# Nanobody substitutions against an HTH HARE-type domain

The target is an HTH HARE-type domain-containing protein from Mycoplasmatota, possibly just one domain of it.

Target sequence: MKTMLDLAIEFLSENKDQDYEFDQIFNHVEENLKSSWEANFVSDRNNYEQVRTKKLGELYRLLTVDGSFIRTHEGLWQLNQQKFN

The binder is a 126-residue nanobody, starting from: QVQLQESGGGLVQAGGSLRLSCAASGNTFNIFLMGWYRQAPGKERELVASIVTVSNIKYADSVKGRFTISRDNAKNTVYLQMNSLKPEDTAVYYCAAISVFSEDFDLDDEDAYDYWGQGTQVTVSS

Folding the sequences together gives this model.
């Protein structure tokens, strides 16, 4: 199973000359990991919406703090080209 | 640190509209979520609306269809458009934010919110 990090890099790598909204990256991550999140984190106490919100926060933190990613001044995201040359 | 400043509160007749603004300043790139809480006299503070992105918005049931939250990341500002206001919407409205460094991303847990504004009064007369 690919990680969030793997999927975010994969998504941004396909069109390295483009900047993307956070939602576009998260949708790719969610499409690939939703079944795993449902199986591992959804419970009687923790519905999918609550799990998804936590996963949004986890991805946002990852993009913000990981050196593989750059946020543009317009709030879009791209790969850090220094890491992938 | 982040500072949050609300504006746009006031007195309005029932059925009227107000637009609240919350401007964030300081180290704003680390803000994951912004939102609005309110506290009516004698009641506990409650979540009204929150936003991460246009696709990740939450509203309290009592305001759905009447209130709209939006966020302008370039201006570090969140807005709350309040339409069809009712006397029961009377409260102090607080802007609040969760940072990427929060231990918990639970939108319903006040302790997850790292930053709070001073509050702005909204009063809806009948």
């Amino acid at each position: 199973m690919k990680t969030m990090l793997d999927l975010a890099i994969e998504f941004l790598s396909e069109n390295k000359d483009q900047d993307y909204e956070f939602d576009q990256i998260f949708n790719h991550v969610e499409e690939n990991l939703k079944s795993s999140w449902e199986a591992n984190f959804v419970s009687d106490r923790n519905n999918y919406e609550q799990v998804r919100t936590k996963k949004l926060g986890e991805l946002y933190r990852l993009l913000t703090v990981d050196g593989s990613f750059i946020r543009t001044h317009e709030g879009l995201w791209q790969l850090n080209q220094q890491k992938f040359n | 640190q982040v500072q949050l400043q609300e504006s746009g509160g006031g007195l309005v007749q029932a059925g009227g509209s107000l637009r609240l603004s919350c401007a964030a300043s300081g180290n704003t790139f680390n803000i994951f979520l912004m939102g609005w809480y309110r506290q009516a006299p004698g009641k506990e503070r409650e979540l009204v609306a929150s936003i991460v992105t246009v696709s990740n918005i939450k509203y309290a049931d009592s305001v759905k269809g009447r209130f709209t939250i939006s966020r302008d990341n370039a201006k570090n500002t969140v807005y709350l458009q309040m339409n069809s206001l009712k006397p029961e919407d009377t409260a102090v409205y607080y802007c609040a934010a969760i940072s990427v460094f929060s231990e918990d991303f639970d939108l319903d847990d006040e302790d997850a919110y790292d930053y709070w504004g001073q509050g702005t009064q909204v009063t809806v007369s009948s």

The target's site is mostly helical, taking in F22, D23 and a stretch from R52 to V65, with strand residues R71 and G75 nearby. Numbering runs sequentially along each chain, not by an antibody scheme. All structures and binding changes here are computed by a prediction model rather than measured. Each mutant is built on, and compared with, the working design, meaning the best so far.

## T53S and V54A

Q: My colleague thinks the T53S, V54A mutant binds more poorly than the starting design. Is that true?

A: No, it is predicted to bind more strongly, and it becomes the working design. In CDR2, S53 keeps threonine's hydrogen bond to target D23 but gives up packing on D23 and F22. Position 54 only grazes D23 either way. Binder V52 now packs on target F22, and binder S55 adds packing and a backbone hydrogen bond to D23. Smaller side chains may let the loop settle closer, though neither substitution can be credited alone.

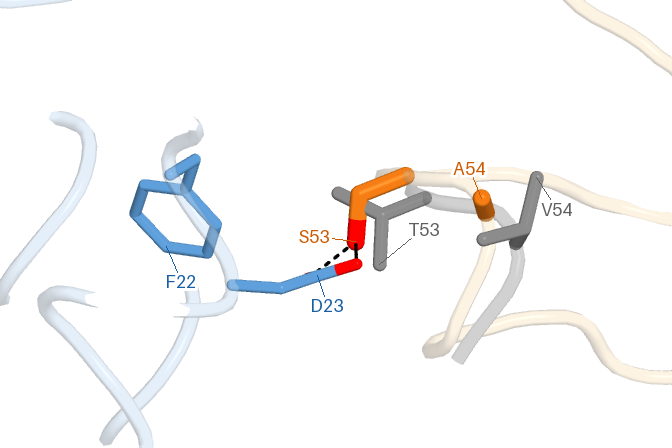
T53S and V54A near target F22 and D23, with old side chains gray, new ones orange and target residues blue. Each close-up shows one of several predicted models, with close polar atoms joined by dashes; the text follows the consensus of the predictions, so the two can differ.

## F29I

Q: Would F29I change how the nanobody binds?

A: Essentially no, by prediction, so it is not kept. F29 in CDR1 packs on target T64 and R71 and hydrogen-bonds to R71 through its backbone. Isoleucine retains only the R71 packing, but binder I31 gains a backbone hydrogen bond to target Y60, perhaps compensating.

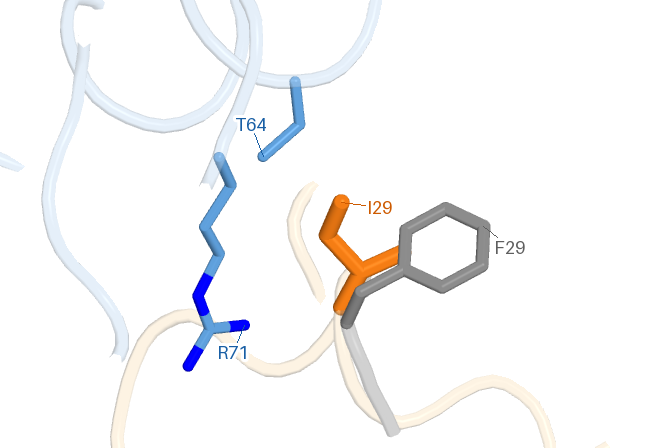
F29I with target T64 and R71.

## F29L

Q: Does the F29L mutant hold the target more tightly?

A: Seemingly not; its predicted grip stays similar, and F29 remains. Leucine likewise keeps only the packing on target R71, and the same bond forms between binder I31 and target Y60. The aromatic ring appears dispensable.

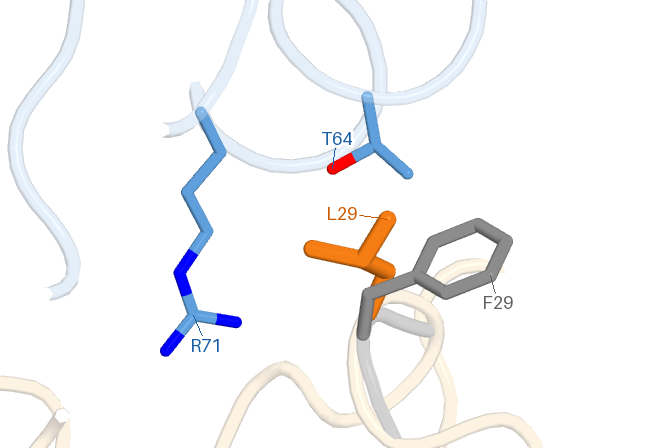
F29L with target T64 and R71.

## N56P

Q: Can I order N56P without worrying about losing binding?

A: No, predicted binding drops, so N56 stays. This CDR2 asparagine hydrogen-bonds to target D23 and R52 and packs on target L56. Proline, with no hydrogen to donate, makes no lasting contact, and binder S53 loses its bond to D23 too. New contacts elsewhere, including framework ones with target R71 and E74, apparently cannot replace this polar network.

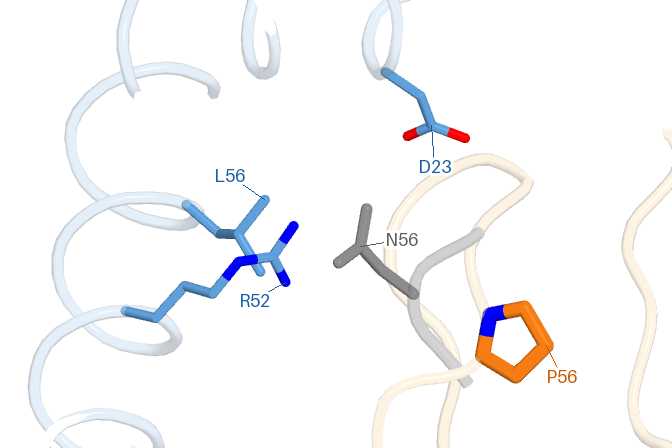
N56P with target D23, R52 and L56.

## S53R and S102N

Q: Is my colleague right that S53R with S102N weakens binding?

A: Yes, predicted binding is far weaker, and the pair is dropped. Binder S53 hydrogen-bonds to target D23, and S102 in CDR3 bonds through its backbone to target R61. The mutant cannot be placed reliably, so its contacts are unknown. Arginine might seem to suit an aspartate but may be too bulky here; the two effects cannot be separated.

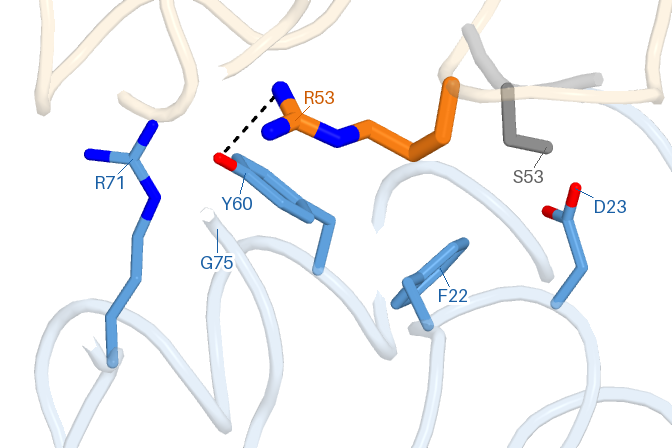
S53R with target F22, D23, Y60, R71 and G75.

## S53N and F105V

Q: Would S53N with F105V make any difference?

A: Yes, the mutant is predicted to bind far more weakly and is set aside. Binder N53 still bonds to target D23, but binder V52 comes off target F22. In CDR3, F105 lies against target G57 and R61, whereas the shorter valine only brushes target T53 and K54. Either substitution could be responsible.

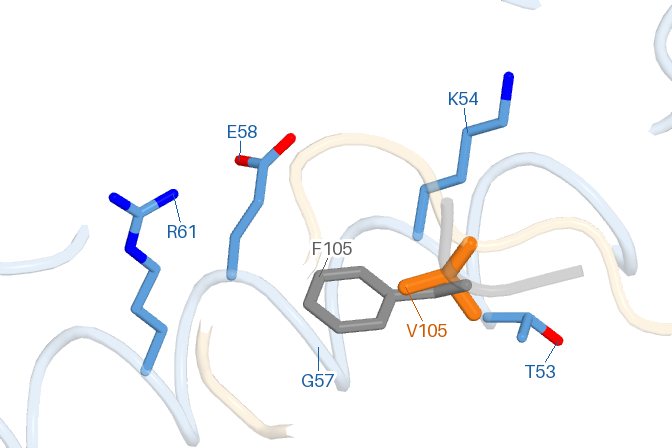
F105V with target T53, K54, G57, E58 and R61.

## S53V

Q: Does S53V tighten the hold on the target?

A: Seemingly not; the predicted grip loosens greatly, so serine stays. Valine has no hydroxyl for target D23 and instead packs on target F22 and Y60, while binder V52 loses F22. Hydrophobic contact here appears a poor trade for the hydrogen bond.

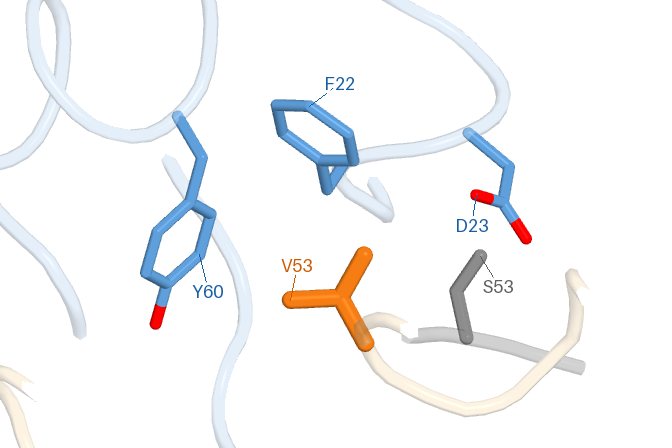
S53V with target F22, D23 and Y60.

## F32L and V52D

Q: Can I order F32L with V52D and keep binding intact?

A: No, binding is predicted to fall sharply, and neither is kept. F32 in CDR1 covers target L56, G57 and Y60, while V52 in CDR2 rests on target F22 and Y60. No trustworthy arrangement emerges for the mutant. Losing a ring and putting a charge against aromatic side chains could both hurt.

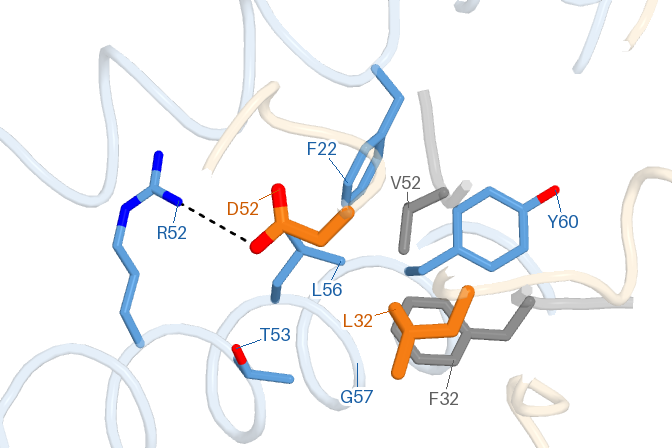
F32L and V52D with target F22, R52, T53, L56, G57 and Y60.

## F32Y

Q: My colleague expects F32Y to bind more poorly. What is your opinion?

A: It is predicted to bind more strongly, and it becomes the working design. Tyrosine preserves the packing on target L56, G57 and Y60 and adds a hydrogen bond to the G57 backbone. Glycine leaves the helix backbone accessible, which probably suits a flat ring tipped with a hydroxyl.

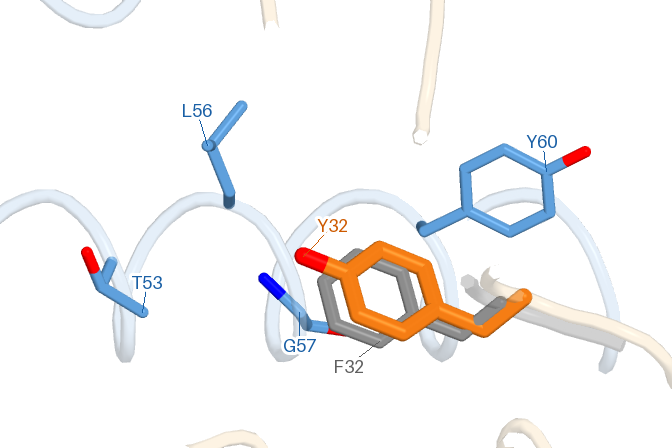
F32Y with target T53, L56, G57 and Y60.

## S55R and L107P

Q: Would S55R with L107P alter binding?

A: Yes, predicted binding is far stronger, and both are carried forward. R55 in CDR2 keeps the packing and backbone bond to target D23 but loses serine's side-chain bond. In CDR3, L107 has no stable contact by now, and proline just skims target T53. Binder V52 gains target L56, binder A54 adds a backbone bond to D23, and framework N73 meets target G75. Favorable charge near D23 or a stiffer CDR3 might help, but neither substitution is tested alone.

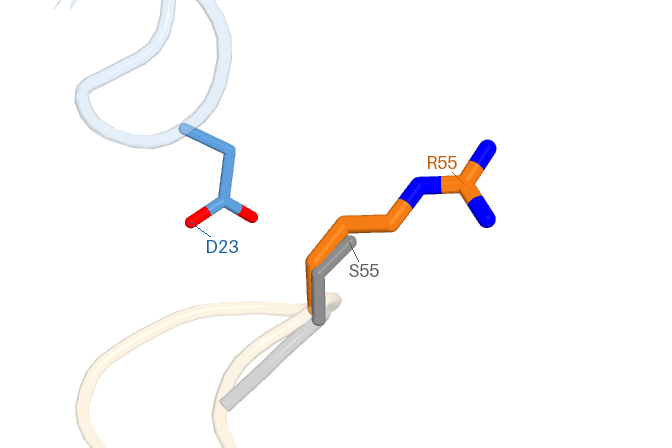
S55R with target D23.

## I31T and S102Q

Q: Does the I31T, S102Q mutant grip more tightly?

A: Seemingly not; it is predicted to hold far more loosely and is discarded. In CDR1, I31 lightly touches target Y60 and R71, and threonine only Y60. Binder Q102 keeps the backbone bond to target R61. Binder F29 loses its T64 packing and R71 bond, and binder V52 leaves target L56. The small local changes do not explain so large a drop.

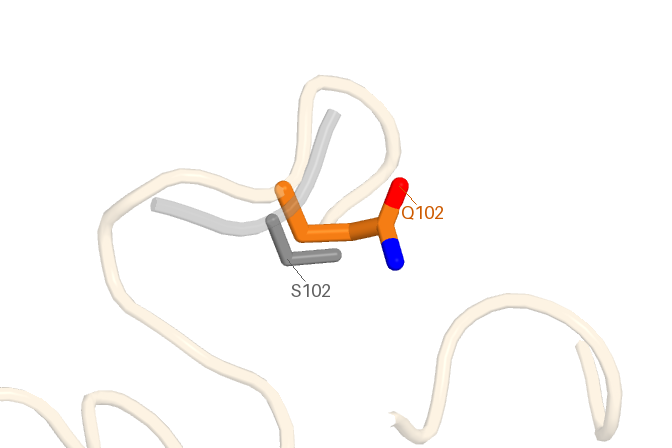
S102Q, with no target residue close enough to be drawn.

## F29E

Q: Is F29E safe to order?

A: Yes, predicted binding holds steady, though F29 is retained. Glutamate gives up the packing and backbone bond, hardly touching target T64 and R71. Together with the isoleucine and leucine mutants, this suggests that position 29 contributes less than its contacts imply.

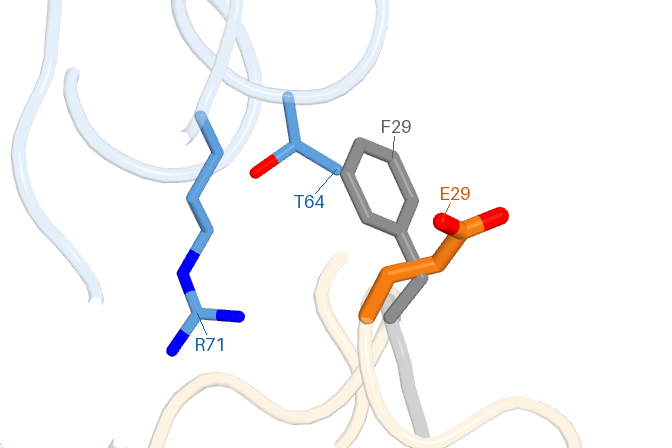
F29E with target T64 and R71.

## S53N

Q: Is it true, as my colleague thinks, that S53N alone weakens binding?

A: Yes, greatly so in the prediction, and serine stays. Asparagine keeps the hydrogen bond to target D23, yet binder Y32 loses target L56, and binder V52 loses both F22 and L56. The bond alone seems insufficient: a larger side chain may push its neighbors off the target.

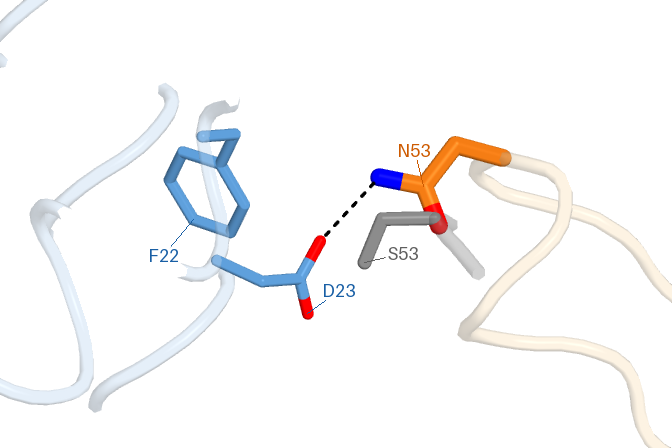
S53N with target F22 and D23.

## Y32F and S53A

Q: Would Y32F with S53A bind any differently?

A: Yes, far more weakly by prediction, so the working design stands. Binder F32 packs as before but cannot bond to the backbone of target G57. Binder A53 exchanges the bond to target D23 for packing on F22, and binder V52 loses target L56 and Y60. Both missing hydroxyls probably matter, in unknown shares.

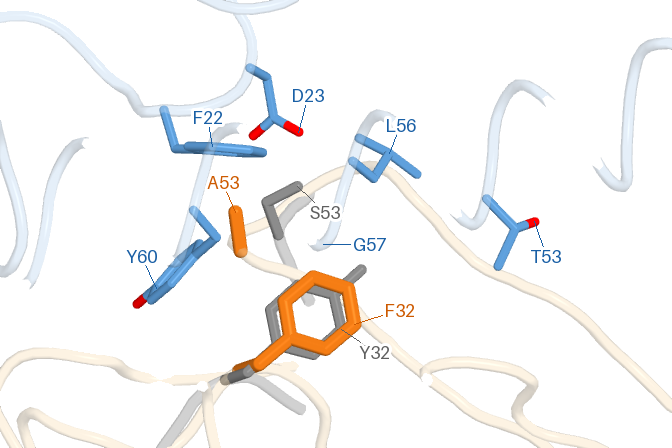
Y32F and S53A with target F22, D23, T53, L56, G57 and Y60.

## Y32V and F105Y

Q: Does Y32V with F105Y give a firmer hold?

A: Seemingly not; the modelled grip is far looser, and both are dropped. Binder V32 reaches only target Y60, losing L56 and G57. Binder F105 spans target G57, E58 and R61, but tyrosine keeps only G57. Binder R71 also approaches target R71, pairing like charges. Reduced helix coverage is a plausible cause, with neither substitution isolated.

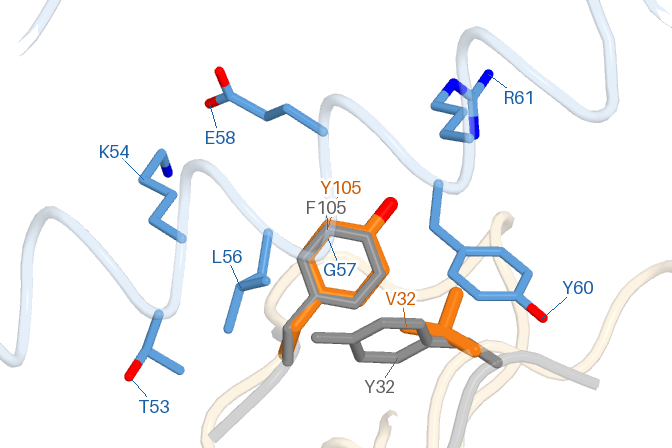
F105Y and Y32V with target T53, K54, L56, G57, E58, Y60 and R61.

## Y32F and S102N

Q: Can I order Y32F with S102N without losing binding?

A: No, binding is expected to drop, so neither is adopted. Binder F32 again lacks the bond to target G57, while binder N102 keeps the backbone bond to target R61. Binder V52 loses target L56, binder F105 loses target E58, and the two R71 residues draw close. The earlier F32Y gain points to the missing hydroxyl, but S102N may contribute.

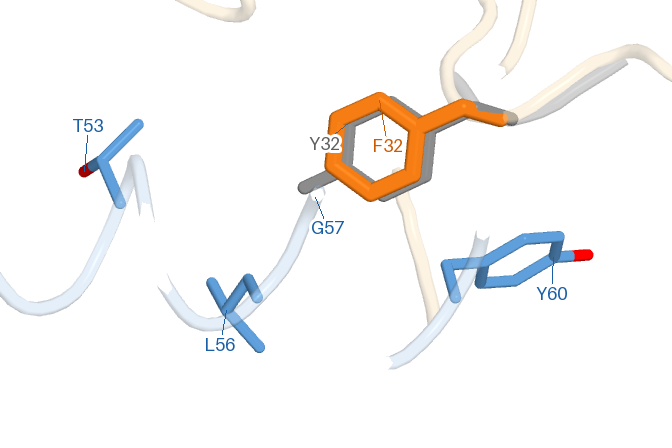
Y32F with target T53, L56, G57 and Y60.

## The final design

The best design overall carries F32Y, T53S, V54A, S55R and L107P. It has a confidently modelled interface and is predicted to bind far more strongly than the start.

Final sequence: QVQLQESGGGLVQAGGSLRLSCAASGNTFNIYLMGWYRQAPGKERELVASIVSARNIKYADSVKGRFTISRDNAKNTVYLQMNSLKPEDTAVYYCAAISVFSEDFDPDDEDAYDYWGQGTQVTVSS

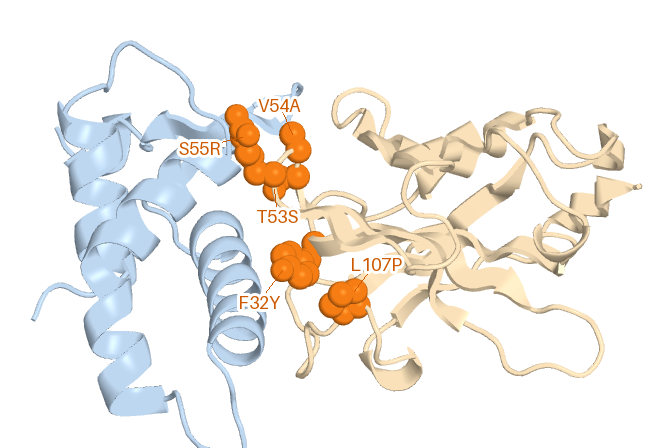
The final complex, with the target pale blue, the binder pale orange and side chains that differ from the start as orange spheres.

## What this target wants

The predictions favor a CDR2 that surrounds target D23 with hydrogen bonds, from binder S53, N56 and the backbone at 54 and 55. Position 53 seems to need both small size and a hydroxyl. Beside it, hydrophobic V52 rests on target F22, L56 and Y60.

Along the target's helix, the predictions favor tyrosine at binder position 32, packing over G57 and bonding to its backbone. CDR3 adds hydrophobic cover from V100, F101 and F105, plus backbone bonds to target R61, though none of these residues is varied alone. R55 and P107 are favored as a pair, and position 29 tolerates varied side chains.

The predictions argue against valine or asparagine at binder position 53, and against proline at 56. On weaker evidence from paired substitutions, they also discourage losing the ring at 32, adding a charge at 52 or replacing F105.